The target is a fungal cytochrome b5 heme-binding domain-containing protein.

Target sequence: MEDRLLRQWNDWFPASAVDLSPSDLALYSGEDQTRPIYLGIDGEVFDVTSSKRMYGPGGAYHCFAGRDAARAFVTGCFETHLTHDLRGLSPTDLEGLAAWKTFFRTHQKYRRVGRVKNPTIHADIPIPKPCKPVVPVDVADTQKPLPVIQTQ

Starting minibinder sequence: SLKKEARRLLKEFLEVLEELETMDLDEDDKKMLEMFKNAYRHFKNKLNDPDITEEQFKYFLGFLEEMFEHLEDFKEEMKRKDKKKKDKKDKDKD

This is the structural model for those sequences.
Amino acid sequence: MEDRLLRQWNDWFPASAVDLSPSDLALYSGEDQTRPIYLGIDGEVFDVTSSKRMYGPGGAYHCFAGRDAARAFVTGCFETHLTHDLRGLSPTDLEGLAAWKTFFRTHQKYRRVGRVKNPTIHADIPIPKPCKPVVPVDVADTQKPLPVIQTQ
Amino acid sequence: SLKKEARRLLKEFLEVLEELETMDLDEDDKKMLEMFKNAYRHFKNKLNDPDITEEQFKYFLGFLEEMFEHLEDFKEEMKRKDKKKKDKKDKDKD
């Protein structure tokens, strides 16, 4: 029996499909060691307890535990992108998101738990800003006055 | 250096992708290969971003390593499938 058939089986017949609120998901951050560690990615919730060293308290990826931070998965912006808001992502970022979702669905040690009921992102909420704003610098262009930050 | 490590890993990743493209993959396996190609493009784009921070670079490099391990597992599975097809052909000839 091939591992891929088991993954497709889990997609069709998840062992335990639940519909968590964000506050319920937050209970599975690994801070309570009697609970498994869950993370959400674009509405899907996965049990990542097998990687407790990475996702548990003190782990390099702990910021993803107990929440749906799909944006930060793709952008790597852990200060301001711990959100499910995917508006304004580039085509390559969206390809990355699709790859991340497939990675978690097909990982040998992760189990799909169910879904998280993410709040609606209303249009009047600003799109999260890039982690590091790009300052356009046109050096050596003496024909255009540029807004150059110069302090002497 | 982290940049040297990232270039090495991206090169190895691409080499495995090219090997997989020479194999006779079924439709589900072709979809998996497309996922790995999408991941490769995403990681290459992020790791080559001139504005990337050191923290982001380490993050994307770490996940590139995780994805590469997944890719290597997938390649070994495809080799097993190819061997089974070859063994079946040899049996049918006899």

All structures and binding outcomes here are computational predictions, and none has been measured.

Binder Asn38, in helix 2, rests against target Glu95. What is the expected affinity change for the asparagine 38 to glutamine mutant?

Result: A predicted increase, and the replacement is kept. Gln38 still touches Glu95. Elsewhere, binder Asn45 meets target Thr92 and binder Gln56 meets target Cys131, while binder Glu66 and His70 leave target Met54 and Thr106, respectively. The benefit may lie in these scattered adjustments.

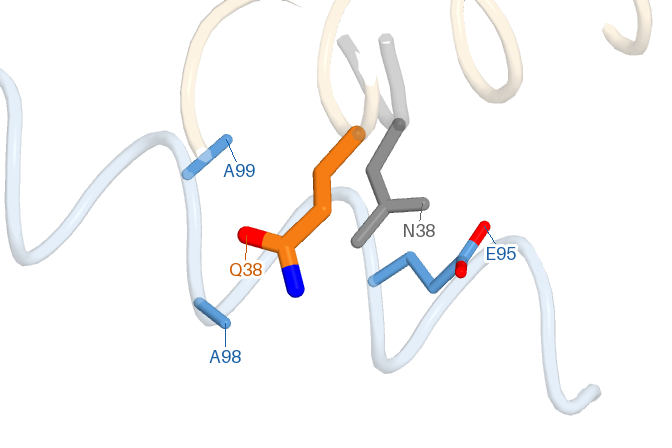
Asparagine 38 to glutamine, with the old side chain gray, the new one orange, and target Glu95, Ala98 and Ala99 blue. These views use one predicted model apiece and draw its polar contacts as dashes; some don't hold up in repeat predictions, and the text doesn't count them.

In helix 3, binder Phe60 lies against target Val74, Thr75 and Gly76. Does changing phenylalanine 60 to histidine hurt binding?

Result: Yes, it hurts predicted binding. The binder shifts, and His60 hydrogen-bonds to the Thr75 backbone but leaves Val74 and Gly76. A more polar ring probably suits this patch less well.

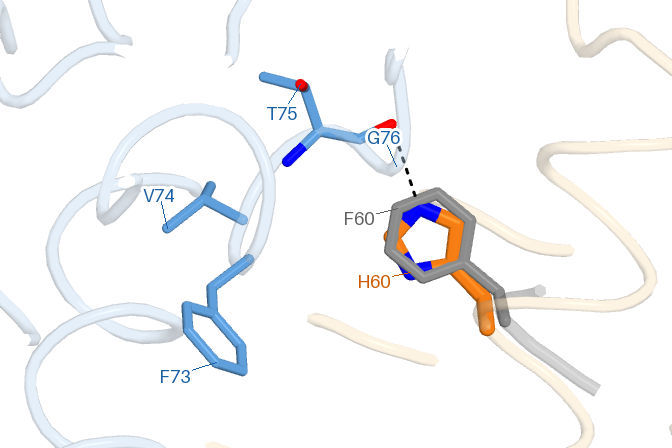
Phenylalanine 60 to histidine, beside target Phe73, Val74, Thr75 and Gly76.

Binder His70, in helix 3, touches target Phe103 and His107. What does histidine 70 to tyrosine do to affinity?

Result: It leaves predicted affinity about the same and is not kept. Tyr70 hydrogen-bonds to the side chain and backbone of target Thr106 but loses His107, possibly an even trade.

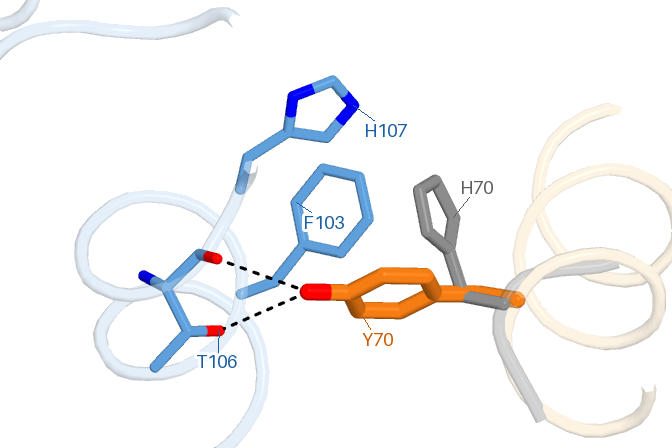
Histidine 70 to tyrosine, beside target Phe103, Thr106 and His107.

Binder Val16, in helix 1, has no lasting target contact. Binder Tyr59, in helix 3, sits among target Tyr61, Phe64, Phe73, Gly76 and Phe78 and hydrogen-bonds to the Phe73 backbone. Relative to the best design so far, would valine 16 to isoleucine plus tyrosine 59 to phenylalanine raise or lower binding?

Result: Lower it, according to the prediction. Ile16 stays off the target, Phe59 keeps the packing without the hydrogen bond, and binder Gln56 leaves target Cys131. This mutant cannot separate the two replacements.

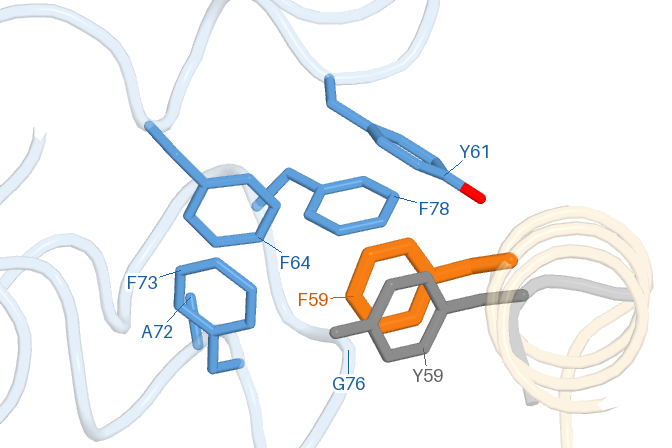
Tyrosine 59 to phenylalanine, among target Tyr61, Phe64, Phe73 and Phe78.

Binder Gly62, in helix 3, only grazes target Tyr61, while binder His70 touches target Phe103 and His107. What affinity change is expected from glycine 62 to isoleucine together with histidine 70 to tyrosine?

Result: A predicted increase, and both are kept. Ile62 leans on Tyr61, and Tyr70 hydrogen-bonds to target Thr106 while retaining Phe103 and His107. Binder Glu66 also gains a salt bridge to target Lys109. Since Tyr70 alone makes little difference, the added hydrophobic surface of Ile62 probably helps, alone or in partnership with it.

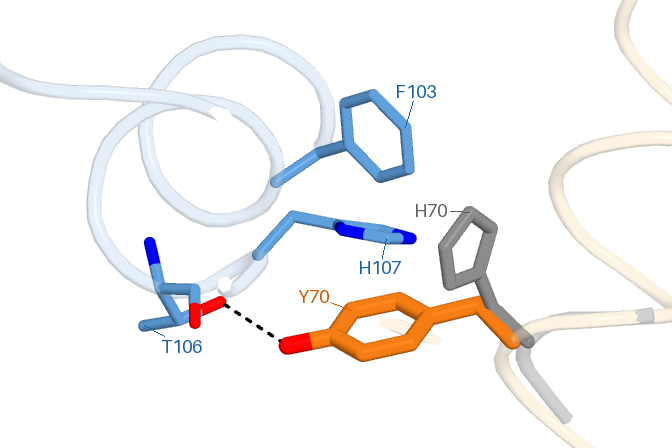
Histidine 70 to tyrosine in the double mutant, with target Phe103, Thr106 and His107.

Binder Phe63, in helix 3, contacts target Met54, Tyr61 and Trp100. Does phenylalanine 63 to glutamine hurt binding?

Result: No, it is predicted to help, and it is kept. The binder repositions, and Gln63 hydrogen-bonds to the backbone of target Phe73 while still touching Tyr61 and Trp100. Binder His42 and Glu66 gain hydrogen bonds to target Asp93 and Tyr61, respectively. The amide likely satisfies a backbone group that phenylalanine cannot.

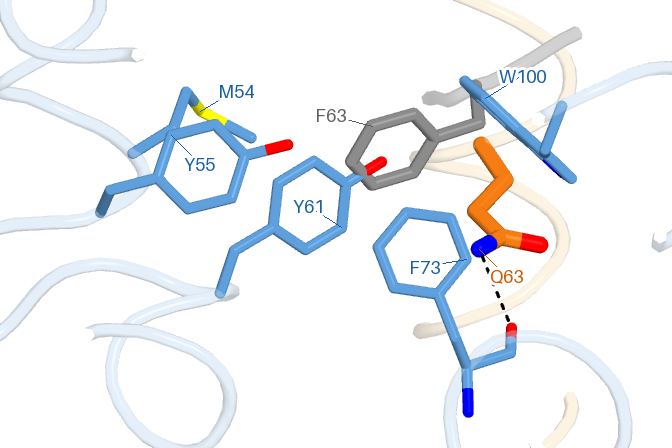
Phenylalanine 63 to glutamine, near target Met54, Tyr61, Phe73 and Trp100.

Binder Arg41, in helix 2, forms a salt bridge with target Glu95. What does arginine 41 to methionine do to affinity?

Result: It sharply lowers predicted affinity. The binder can no longer be placed reliably, so its contacts are unknown. Losing the positive charge opposite Glu95 is a plausible cause.

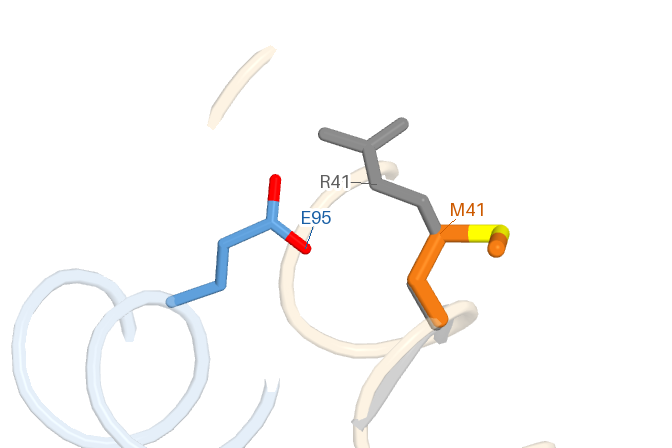
Arginine 41 to methionine, with the mutant overlaid on the earlier pose beside target Glu95.

Binder Glu55, in helix 3, rests on target Phe78. Compared with the best design so far, would glutamate 55 to arginine raise or lower binding?

Result: Lower it, by a large predicted margin. The binder moves, and Arg55 finds no stable partner. The reversed charge may be unwelcome, though the contacts do not explain so large a loss.

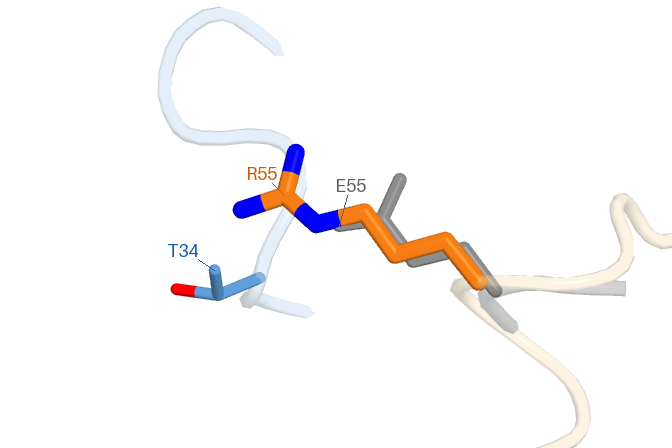
Glutamate 55 to arginine near target Thr34, with the old binder overlaid on the new pose.

Binder His42, in helix 2, touches target Val74 and Gly96 and hydrogen-bonds to target Asp93 and the Val74 backbone. What is the expected affinity change for histidine 42 to threonine?

Result: None to speak of is predicted, so His42 stays. Thr42 bonds instead to the backbones of target Thr92 and Gly96, which may compensate for the lost bonds.

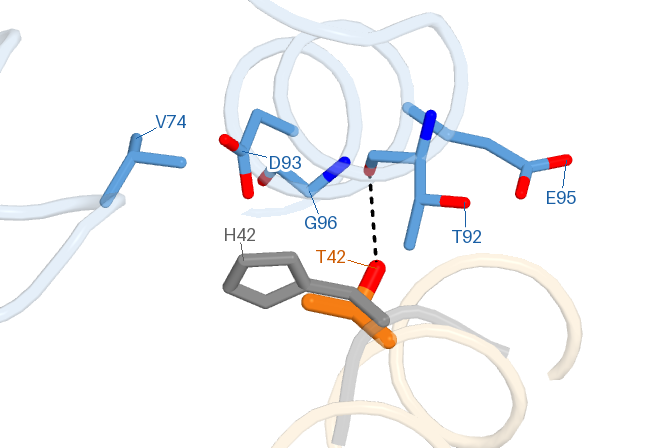
Histidine 42 to threonine, among target Val74, Thr92, Asp93 and Gly96.

Binder His42 thus still bridges target Val74 and Asp93. Does histidine 42 to glutamine hurt binding?

Result: No, predicted binding is essentially unchanged, and His42 remains. Gln42 preserves the hydrogen bonds to those residues, probably because its amide can mimic histidine's polar nitrogens.

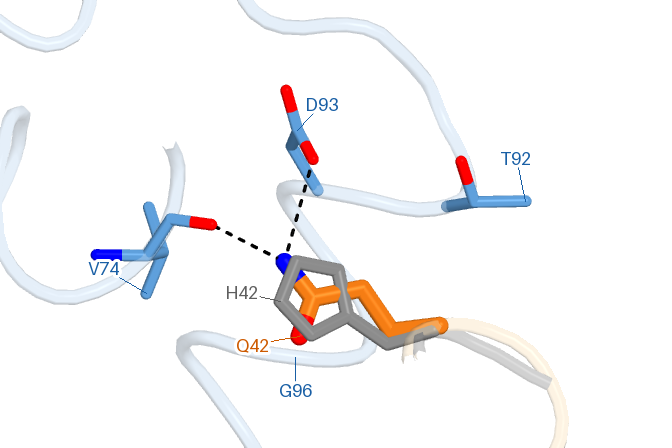
Histidine 42 to glutamine, among target Val74, Thr92, Asp93 and Gly96.

Binder Tyr59 still occupies the target's aromatic pocket, bonded to the Phe73 backbone. What does tyrosine 59 to phenylalanine alone do to affinity?

Result: It leaves computed affinity about level and is not kept. The binder shifts and the hydrogen bond goes, but the ring keeps its neighbors, suggesting that packing matters more than the hydroxyl. The earlier double mutant's loss could reflect binder Ile16 or the different surrounding sequence.

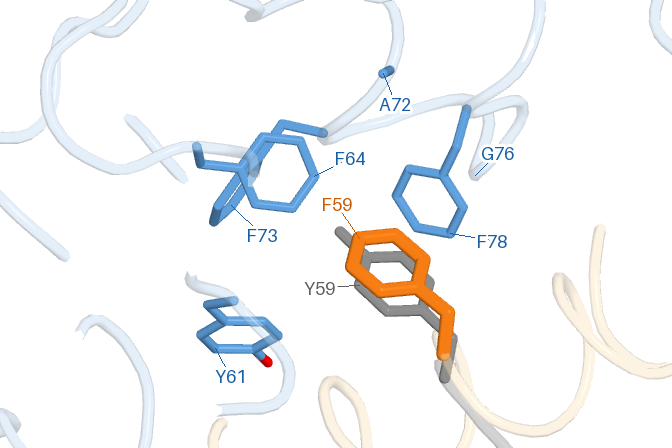
Tyrosine 59 to phenylalanine, with target Tyr61, Phe64, Phe73 and Phe78.

Binder Asn45, in helix 2, hydrogen-bonds to target Thr92, and binder Gln56, in helix 3, touches target Gly76. Would asparagine 45 to histidine plus glutamine 56 to phenylalanine raise or lower binding relative to the best design so far?

Result: Lower it, as modelled. Both new residues keep those contacts, but the binder shifts and its Phe60 leaves Gly76. Added bulk may be responsible, though neither replacement can be singled out.

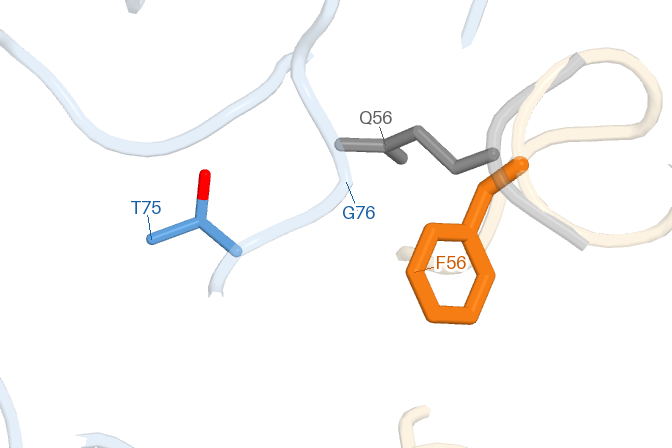
Glutamine 56 to phenylalanine near target Thr75 and Gly76, with the old binder overlaid on the new pose.

Binder Asn45 both touches and hydrogen-bonds to target Thr92. What affinity change is expected for asparagine 45 to serine?

Result: Practically none is predicted, so Asn45 stays. Ser45 makes the same contacts, suggesting that a small polar side chain suffices.

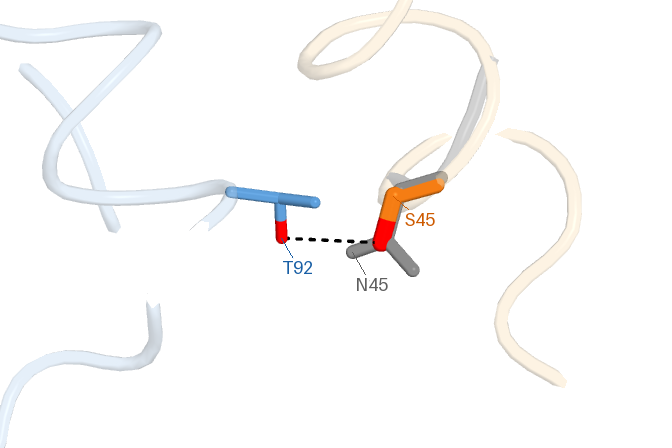
Asparagine 45 to serine, beside target Thr92.

Binder Phe60 covers target Val74, Thr75 and Gly76. Does phenylalanine 60 to methionine hurt binding?

Result: No, modelled binding is essentially unchanged, and Phe60 stays. The binder shifts, Met60 touches only Thr75, and binder Gln56 regains target Cys131. Histidine gives up the same neighbors and fares worse, so hydrophobic character may count for more here than a ring.

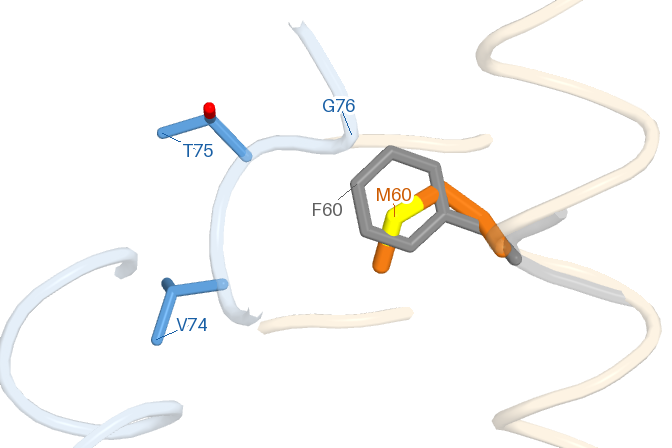
Phenylalanine 60 to methionine, beside target Val74, Thr75 and Gly76.

Binder Ala39, in helix 2, just brushes target Ala99. What does alanine 39 to isoleucine do to affinity?

Result: It lowers predicted affinity. Ile39 presses against target Ala99 and Trp100, but binder His42 loses its bond to target Asp93, binder Glu66 leaves target Trp100 and Phe103, and binder Glu55 nears the like charge of target Glu79. The branched side chain probably crowds the interface.

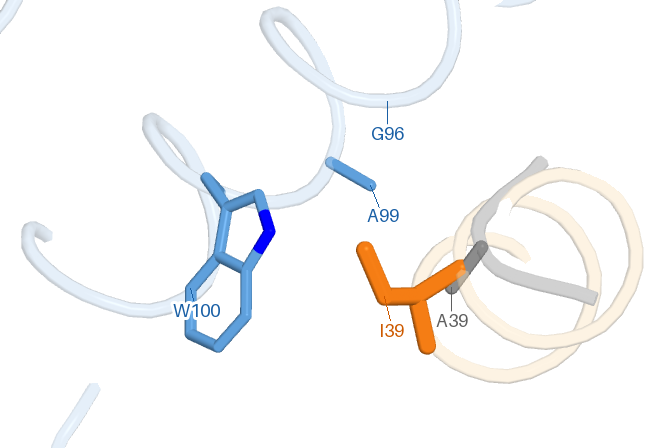
Alanine 39 to isoleucine, near target Gly96, Ala99 and Trp100.

Binder Gln56 lies against target Gly76. Relative to the best design so far, would glutamine 56 to arginine raise or lower binding?

Result: Neither; predicted binding is about the same, and Gln56 stays. In a shifted pose, Arg56 keeps Gly76, reaches target Cys131 and hydrogen-bonds to the backbone of target Thr75. The cost of immobilizing a long side chain may offset these additions.

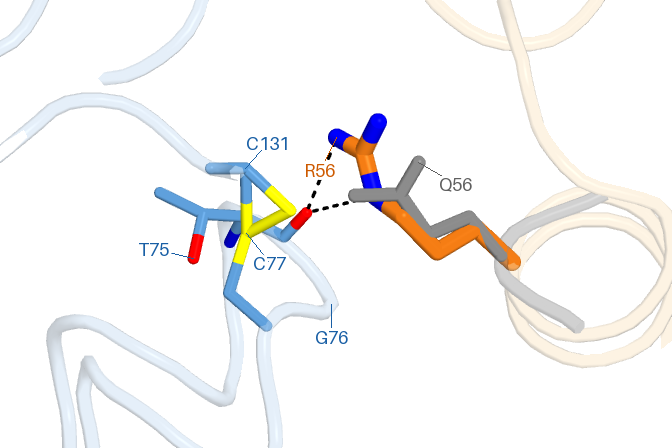
Glutamine 56 to arginine, near target Thr75, Gly76, Cys77 and Cys131.

Binder Phe43, in helix 2, sits against target Trp100. What is the expected affinity change for phenylalanine 43 to alanine?

Result: A large predicted decrease, with no dependable placement of the binder. Removing the ring probably leaves a gap beside Trp100 and may also loosen the binder's own fold.

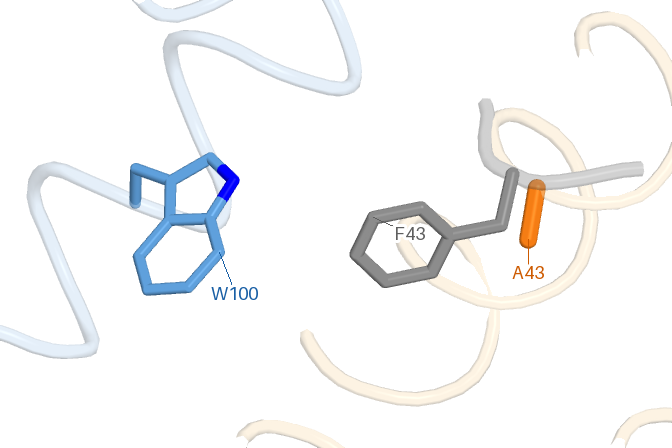
Phenylalanine 43 to alanine, with the mutant overlaid on the earlier pose beside target Trp100.

The best design overall, predicted to bind far better than the start, carries asparagine 38 to glutamine, glycine 62 to isoleucine, phenylalanine 63 to glutamine and histidine 70 to tyrosine.

Final sequence: SLKKEARRLLKEFLEVLEELETMDLDEDDKKMLEMFKQAYRHFKNKLNDPDITEEQFKYFLIQLEEMFEYLEDFKEEMKRKDKKKKDKKDKDKD

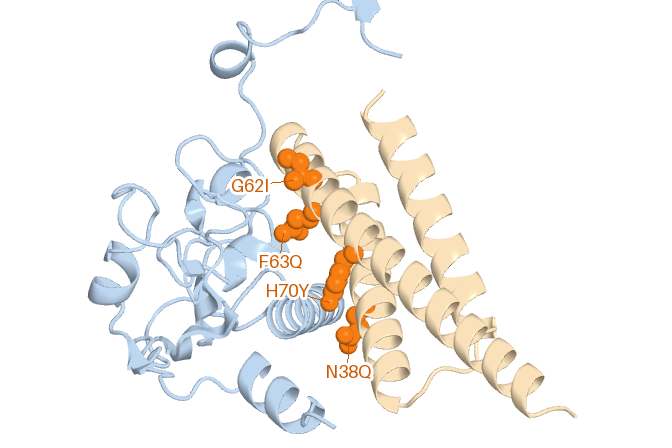
The final complex, with the target pale blue, the binder pale orange and the replaced side chains as orange spheres.

The predictions favor a binder that covers the target's aromatic surface with helices 2 and 3 while pairing with nearby polar groups. On binder helix 2, they favor a positive charge at 41 facing target Glu95, glutamine at 38 beside it, and a large hydrophobic side chain at 43 against target Trp100. Position 42 accepts histidine, glutamine or threonine as a hydrogen bonder, and 45 accepts asparagine or serine.

On binder helix 3, they favor an aromatic ring at 59, a hydrophobic residue at 60, glutamine at 63 reaching the target's Phe73 backbone, and isoleucine at 62 against target Tyr61, accompanied by tyrosine at 70. They argue against isoleucine's bulk at 39, removing the charge at 41, truncating 43, reversing the charge at 55, histidine at 60, and rings at 45 and 56 together.